Scientist: The target is a SpoVT-AbrB domain-containing protein from Methanosarcinaceae: MIPAFSIDEKVRAYIRKSGKDFRLSTSPDGPVLLPIEEISPKSSDIKILIGSNILYVSKLQAKYIKKIDWPMVERYLNSSGESKA

The starting minibinder is: MSRKLLERKIKMLRKIGKKHGFTKIQVNMGERFLRKIAAKKNPKKEKEDFIIWALTDFDDETPLDLFKILQ

The predicted pose of the binder on its target:
Amino acid sequence: MIPAFSIDEKVRAYIRKSGKDFRLSTSPDGPVLLPIEEISPKSSDIKILIGSNILYVSKLQAKYIKKIDWPMVERYLNSSGESKA
Amino acid sequence: MSRKLLERKIKMLRKIGKKHGFTKIQVNMGERFLRKIAAKKNPKKEKEDFIIWALTDFDDETPLDLFKILQ
């Protein structure tokens, strides 16, 4: 399946540097990128290879996004305890 | 919603999370949604966003008791 959305380079670079697999989720402030340890991939998810890592996106959410951008990573960083302030 | 009612709903969320194996981030996200709901006089959109979150995160494995928190 060819995804209908793009992934900003800053997000791609973050995922490669992190060495982690992620799944796109949502929050009160919009979509958020979460490591798969925090949200398990589903069998129906779209899988996107970024370097040696996989980004998972639910088919439901994929219909409503146009791009995966830095605010989606930033929301994770602010909500996960990596953001101390 | 009143502060005491919010605290009761957060306790419900935490019990549901323990029952169904929610991660720390998932429980924290649910609490953030409830706080946003509590901050609004007419939280229709905020309740819809809670439901969308649950369906996105859990898909067909969404615990039904999670939706009872909104009642």
């Amino acid at each position: 399946m060819i995804p209908a959305f793009s992934i900003d380079e800053k997000v791609r670079a973050y995922i490669r540097k992190s060495g982690k697999d992620f799944r796109l989720s949502t929050s009160p402030d919009g979509p958020v990128l979460l490591p798969i340890e925090e949200i398990s991939p589903k069998s129906s998810d779209i899988k996107i290879l970024i370097g040696s890592n996989i980004l998972y996106v639910s088919k439901l959410q994929a219909k409503y996004i146009k791009k995966i951008d830095w605010p989606m990573v930033e929301r994770y960083l602010n909500s996960s305890g990596e953001s101390k302030a | 919603m009143s502060r005491k009612l919010l605290e009761r709903k957060i306790k419900m969320l935490r019990k549901i999370g323990k029952k169904h194996g929610f991660t720390k981030i998932q429980v924290n996200m649910g609490e953030r949604f409830l706080r946003k709901i509590a901050a609004k006089k007419n939280p229709k959109k905020e309740k819809e966003d809670f439901i969308i979150w649950a369906l996105t995160d859990f898909d067909d494995e969404t615990p039904l008791d999670l939706f009872k928190i909104l009642q």

Every structure and binding change discussed here is a computational prediction rather than a measurement.

In the binder's third helix, T56 touches target Q61 and hydrogen-bonds through its backbone to target R23. Is T56V positive, negative or null for affinity?

Colleague: Strongly positive, by prediction, so this variant becomes the parent. V56 keeps both contacts and adds target L60. Replacing a hydroxyl with a methyl probably suits that leucine's nonpolar surface.

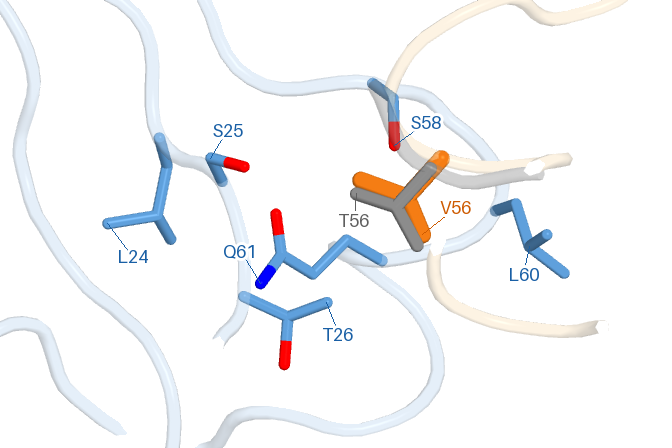
T56V near target L60 and Q61, with the old side chain gray, the new one orange and target residues blue. The close-ups each come from a single predicted structure, whose polar contacts are dashed; only those that persist from model to model count as bonds in the text.

Scientist: In the binder's second helix, M29 touches target S27, R32 and K36 touch target P28, and R32 pairs with target D29. What do M29Y, R32F and K36R together do to affinity?

Colleague: They lower predicted affinity sharply. Y29 spreads over target T26, S27, P28 and V32, while the salt bridge to target D29 passes from position 32 to R36. The contacts don't explain the drop, and no single substitution can be blamed.

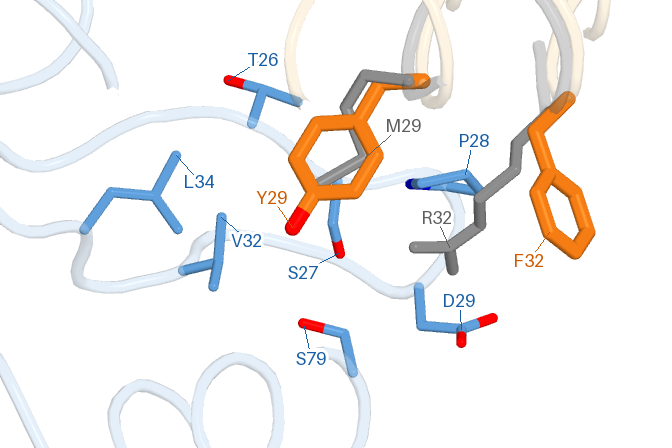
M29Y and R32F beside target T26, S27, P28, D29 and V32.

Scientist: Binder F58, in the third helix, only grazes target K42. Does F58E favour or disfavour binding?

Colleague: It heavily disfavours binding in the model. E58 forms no salt bridge with target K42, binder E61 loses its own, and binder D59 loses a hydrogen bond to target S44. The phenylalanine may support the binder's local structure.

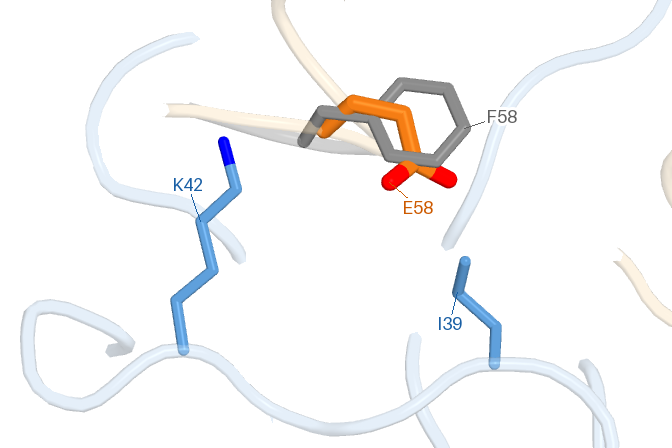
F58E near target I39 and K42.

Scientist: Next door, binder D57 hydrogen-bonds to target S25 and rests against target I39. Is binding impaired by D57Q?

Colleague: Yes, predicted binding is badly impaired. Q57 keeps both contacts, but the following binder loop lets go of target S44 and K42. Aspartate's short reach or its negative charge, close to target R23, may matter here.

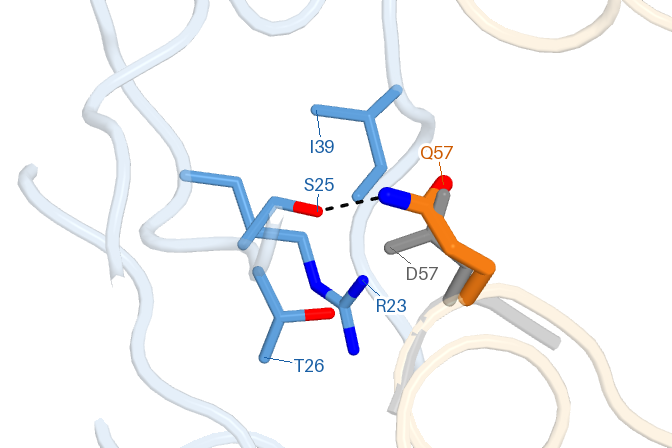
D57Q among target R23, S25, T26 and I39.

Scientist: Binder T23, in a loop, touches target E38 and hydrogen-bonds to its backbone. How would you rate T23V?

Colleague: Most likely very negative. The model cannot place this variant reliably, so its contacts are unknown. Valine has threonine's shape without the hydroxyl, which suggests that a hydrogen-bonding group is important here.

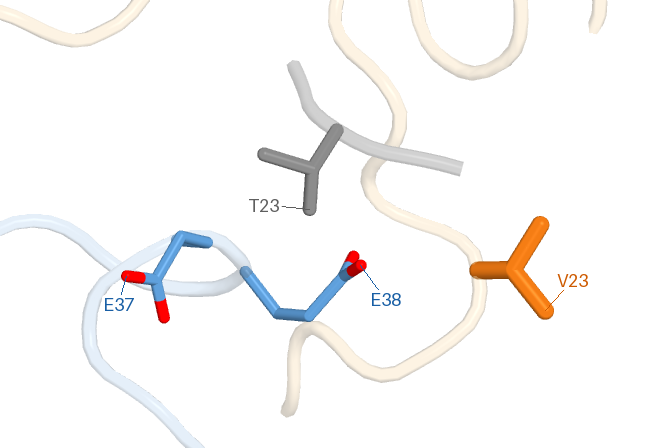
T23V overlaid on the parent's pose, beside target E37 and E38.

Scientist: In the binder's second helix, I25 lies against target L34 and E38, M29 against target S27, and R32 against target P28 and D29. What happens to affinity with I25K, M29Y and R32H?

Colleague: It is predicted to fall steeply. K25 adds a salt bridge to target E38 and Y29 broadens its contacts, but H32 loses the bridge to target D29. Putting a charge against target L34 could be costly, though that effect isn't isolated.

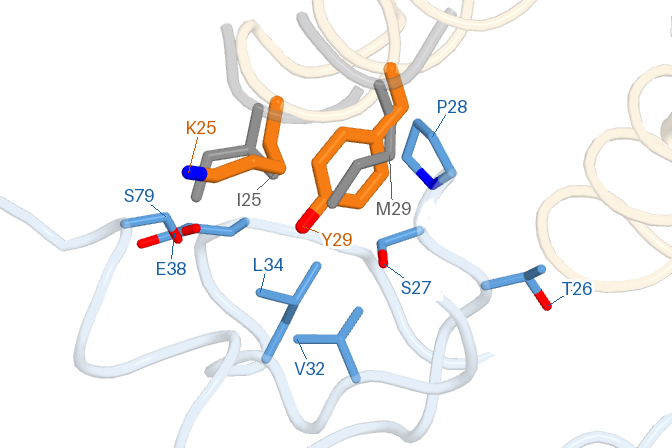
M29Y and I25K near target S27, V32, L34 and E38.

Scientist: Binder L55, in the third helix, leans on target L60. Does L55Y work for or against binding?

Colleague: Neither, in the prediction, so the parent keeps L55. Y55 gives up target L60 and makes a backbone hydrogen bond to target K42. With the nearby binder loop also losing contacts, gains and losses may cancel.

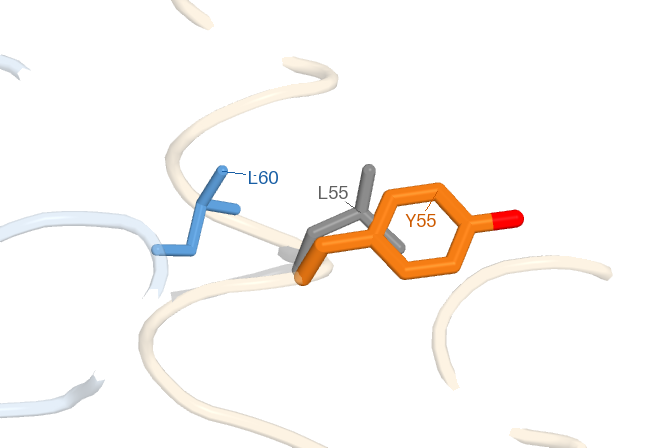
L55Y next to target L60.

Scientist: Binder F33, in the second helix, covers target T26, S27 and P28. Does F33Q impair binding?

Colleague: Yes, the computed loss is large. Q33 reaches only target P28, and binder W53 loses its contact with target T26. A flexible amide is probably a poor replacement for a flat ring against this proline-containing loop.

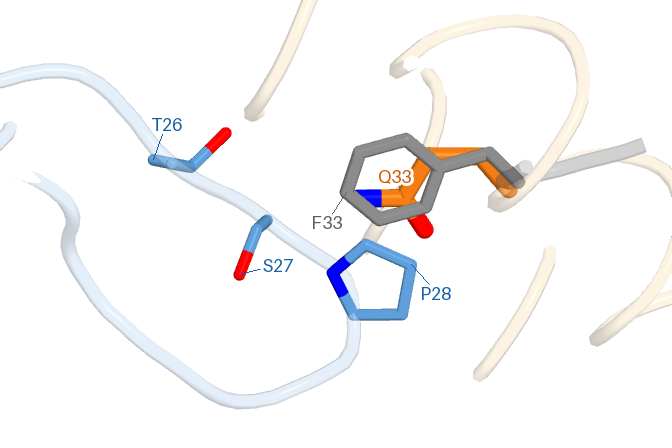
F33Q beside target T26, S27 and P28.

Scientist: Binder R32 pairs with target D29, binder D57 contacts target S25 and I39, and binder loop residue E61 pairs with target K42. Rate R32K, D57E and E61D together.

Colleague: Strongly negative, most likely, although every charge is conserved. K32 keeps its salt bridge and E57 adds one to target R23, but D61 makes no lasting contact and binder D59 loses target S44. Side-chain length may matter as well as charge, but the three effects can't be separated.

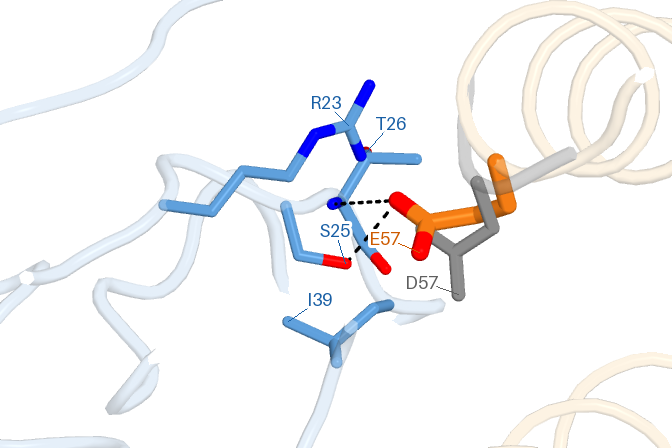
D57E with target R23, S25, T26 and I39.

Scientist: Binder I25 touches target L34 and E38, binder R32 touches target P28 and D29, and binder F58 skims target K42. What do I25Y, R32N and F58D do to affinity?

Colleague: They lower expected affinity greatly, and no dependable binding arrangement emerges. An acid at position 58 recalls F58E and may contribute, but either of the other substitutions could too.

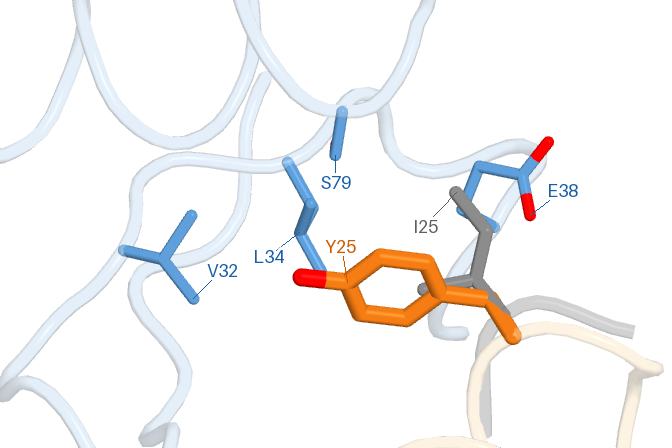
I25Y near target V32, L34 and E38.

Scientist: Binder Q26, in the second helix, brushes target E38 and I39. Binder R32 pairs with target D29, and binder D57 meets target S25 and I39. Do Q26M, R32W and D57Q favour binding?

Colleague: They strongly disfavour it in the model. M26 has no stable contact, W32 lies along target S27 to D29 without a salt bridge, and Q57 loses target I39. Given its effect alone, D57Q could be enough to account for this.

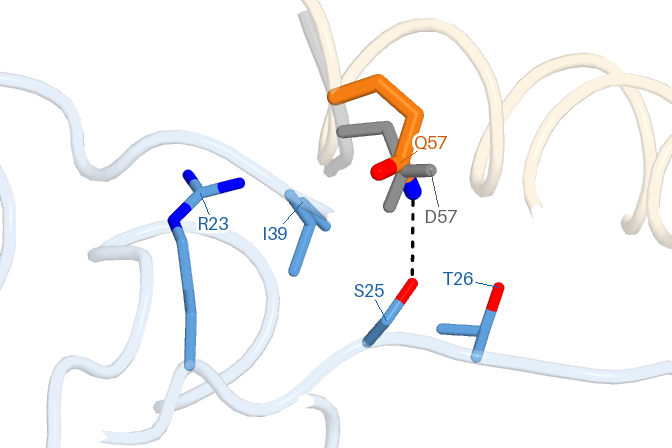
D57Q beside target R23, S25 and I39.

Scientist: Binder F22 sits in a loop and makes no consistent contact with the target. Is binding impaired by F22L?

Colleague: No, predicted binding is preserved, and the parent is unchanged. L22 doesn't engage the target either. Contacts shift elsewhere, but one nonpolar residue seems able to stand in for another here.

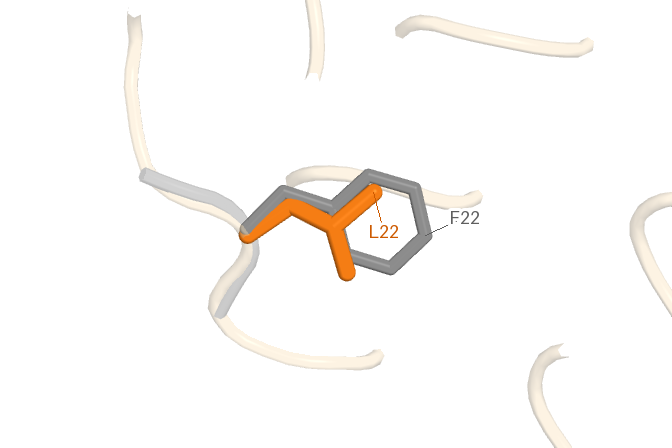
F22L, with no target residue close enough to be drawn.

Scientist: Binder Q26 makes only glancing contact with target E38 and I39. Is Q26Y positive, negative or null?

Colleague: Very negative, by prediction, with no trustworthy placement on the target. There are no contacts to interpret, but the ring may be too bulky for the space. A light contact doesn't guarantee that a position is free to change.

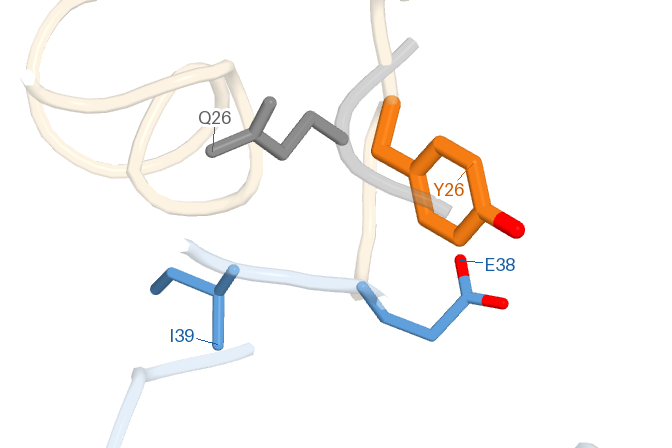
Q26Y overlaid on the parent's pose, near target E38 and I39.

Scientist: Binder T23 contacts target E38, hydrogen-bonding to its backbone. What does T23H do to affinity?

Colleague: Nothing meaningful; modelled affinity holds steady, and T23 stays. H23 still touches target E38 but hydrogen-bonds to target S40 instead. Taken with T23V, this suggests that the position needs a polar group but allows some choice of partner.

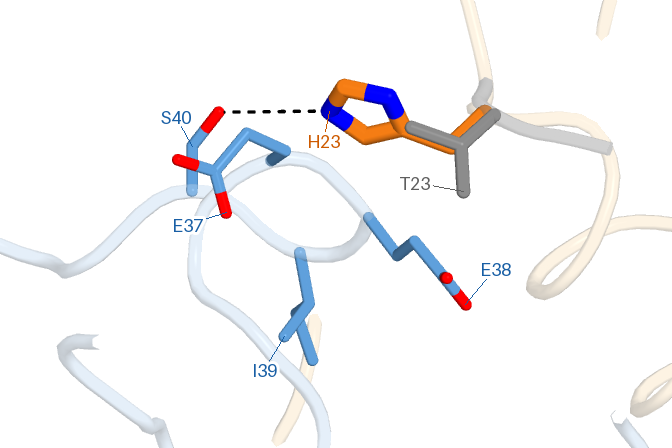
T23H alongside target E37, E38, I39 and S40.

Scientist: Binder R32 rests on target P28 and forms a salt bridge with target D29. Does R32Y favour or disfavour binding?

Colleague: It is predicted to do neither, so R32 remains. Y32 touches both residues and hydrogen-bonds to target D29. The positive charge therefore seems dispensable, at least when another polar link replaces it.

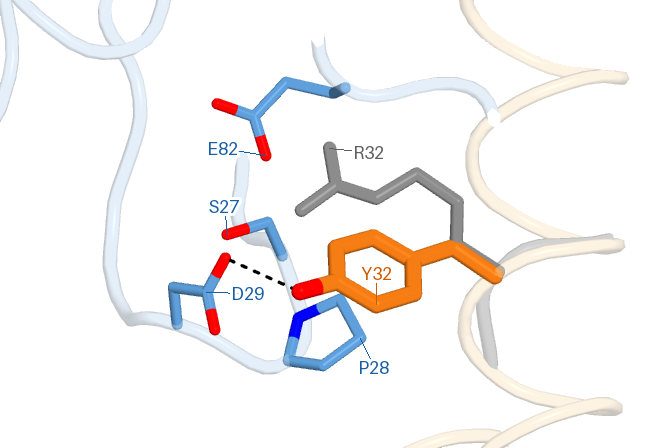
R32Y near target S27, P28 and D29.

Scientist: Binder M29 lies against target S27. Is binding impaired by M29H?

Colleague: Not at all; predicted binding is enhanced, and H29 joins V56 in the parent. It keeps target S27, adds target V32 and hydrogen-bonds to the backbone of target T26. That bond is a plausible source of the gain. Tyrosine here made no such bond, though it only appeared alongside other substitutions.

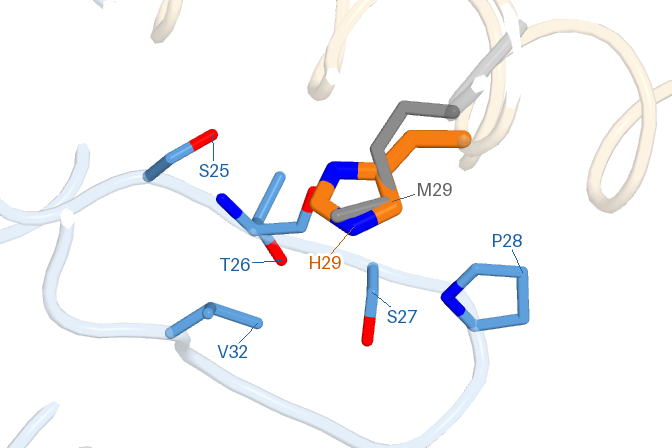
M29H among target T26, S27, P28 and V32.

Scientist: Binder K40, in a loop, has no regular target contact. Binder I52, in the third helix, just reaches target L60 and Y64, and binder E61 pairs with target K42. How do you rate K40A, I52Y and E61D?

Colleague: Positive, most likely, and all three are carried forward. Y52 settles against target T26, L60, Q61 and Y64, D61 keeps the salt bridge, and A40 stays out of the interface. The tyrosine's broader packing is an appealing explanation, but no variant isolates it.

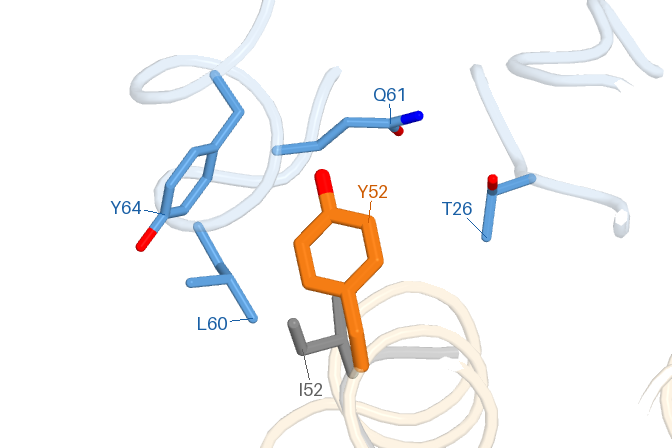
I52Y with target T26, L60, Q61 and Y64.

Scientist: Which design is best overall?

Colleague: The one carrying M29H, K40A, I52Y, T56V and E61D. Its interface is modelled with confidence, and it is predicted to bind far better than the start: MSRKLLERKIKMLRKIGKKHGFTKIQVNHGERFLRKIAAAKNPKKEKEDFIYWALVDFDDDTPLDLFKILQ

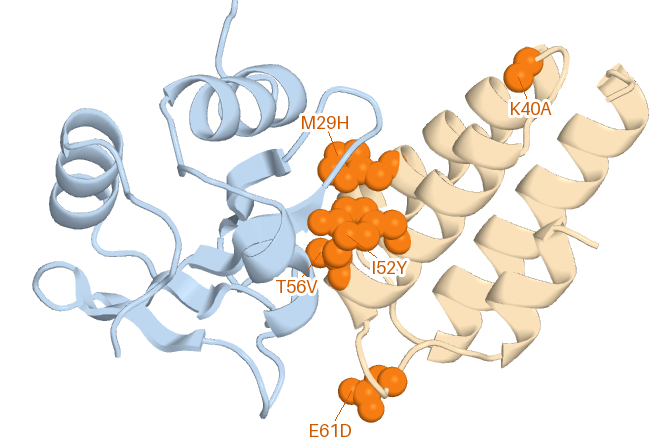
The whole final complex, with the target pale blue, the binder pale orange and the side chains that differ from the start as orange spheres.

Scientist: What does this target want from a binder?

Colleague: The predictions favour nonpolar packing around target L60 and Q61, from valine at binder position 56 and possibly tyrosine at 52. Along target T26 to D29, they favour histidine at binder position 29 to bond with the backbone, phenylalanine at 33 to cover the loop, and arginine or tyrosine at 32 to engage the acid.

They also favour aspartate at binder position 57, facing target R23 and S25, and a hydrogen-bonding side chain at 23, near target E38. Binder I25 on target L34 and an acid at binder position 61 near target K42 round out the interface, though neither position is varied alone.

They argue against glutamine at binder positions 33 and 57, valine at 23, tyrosine at 26 and glutamate at 58. Added contacts alone are a poor guide, since several variants gain a salt bridge and still lose much of their predicted affinity.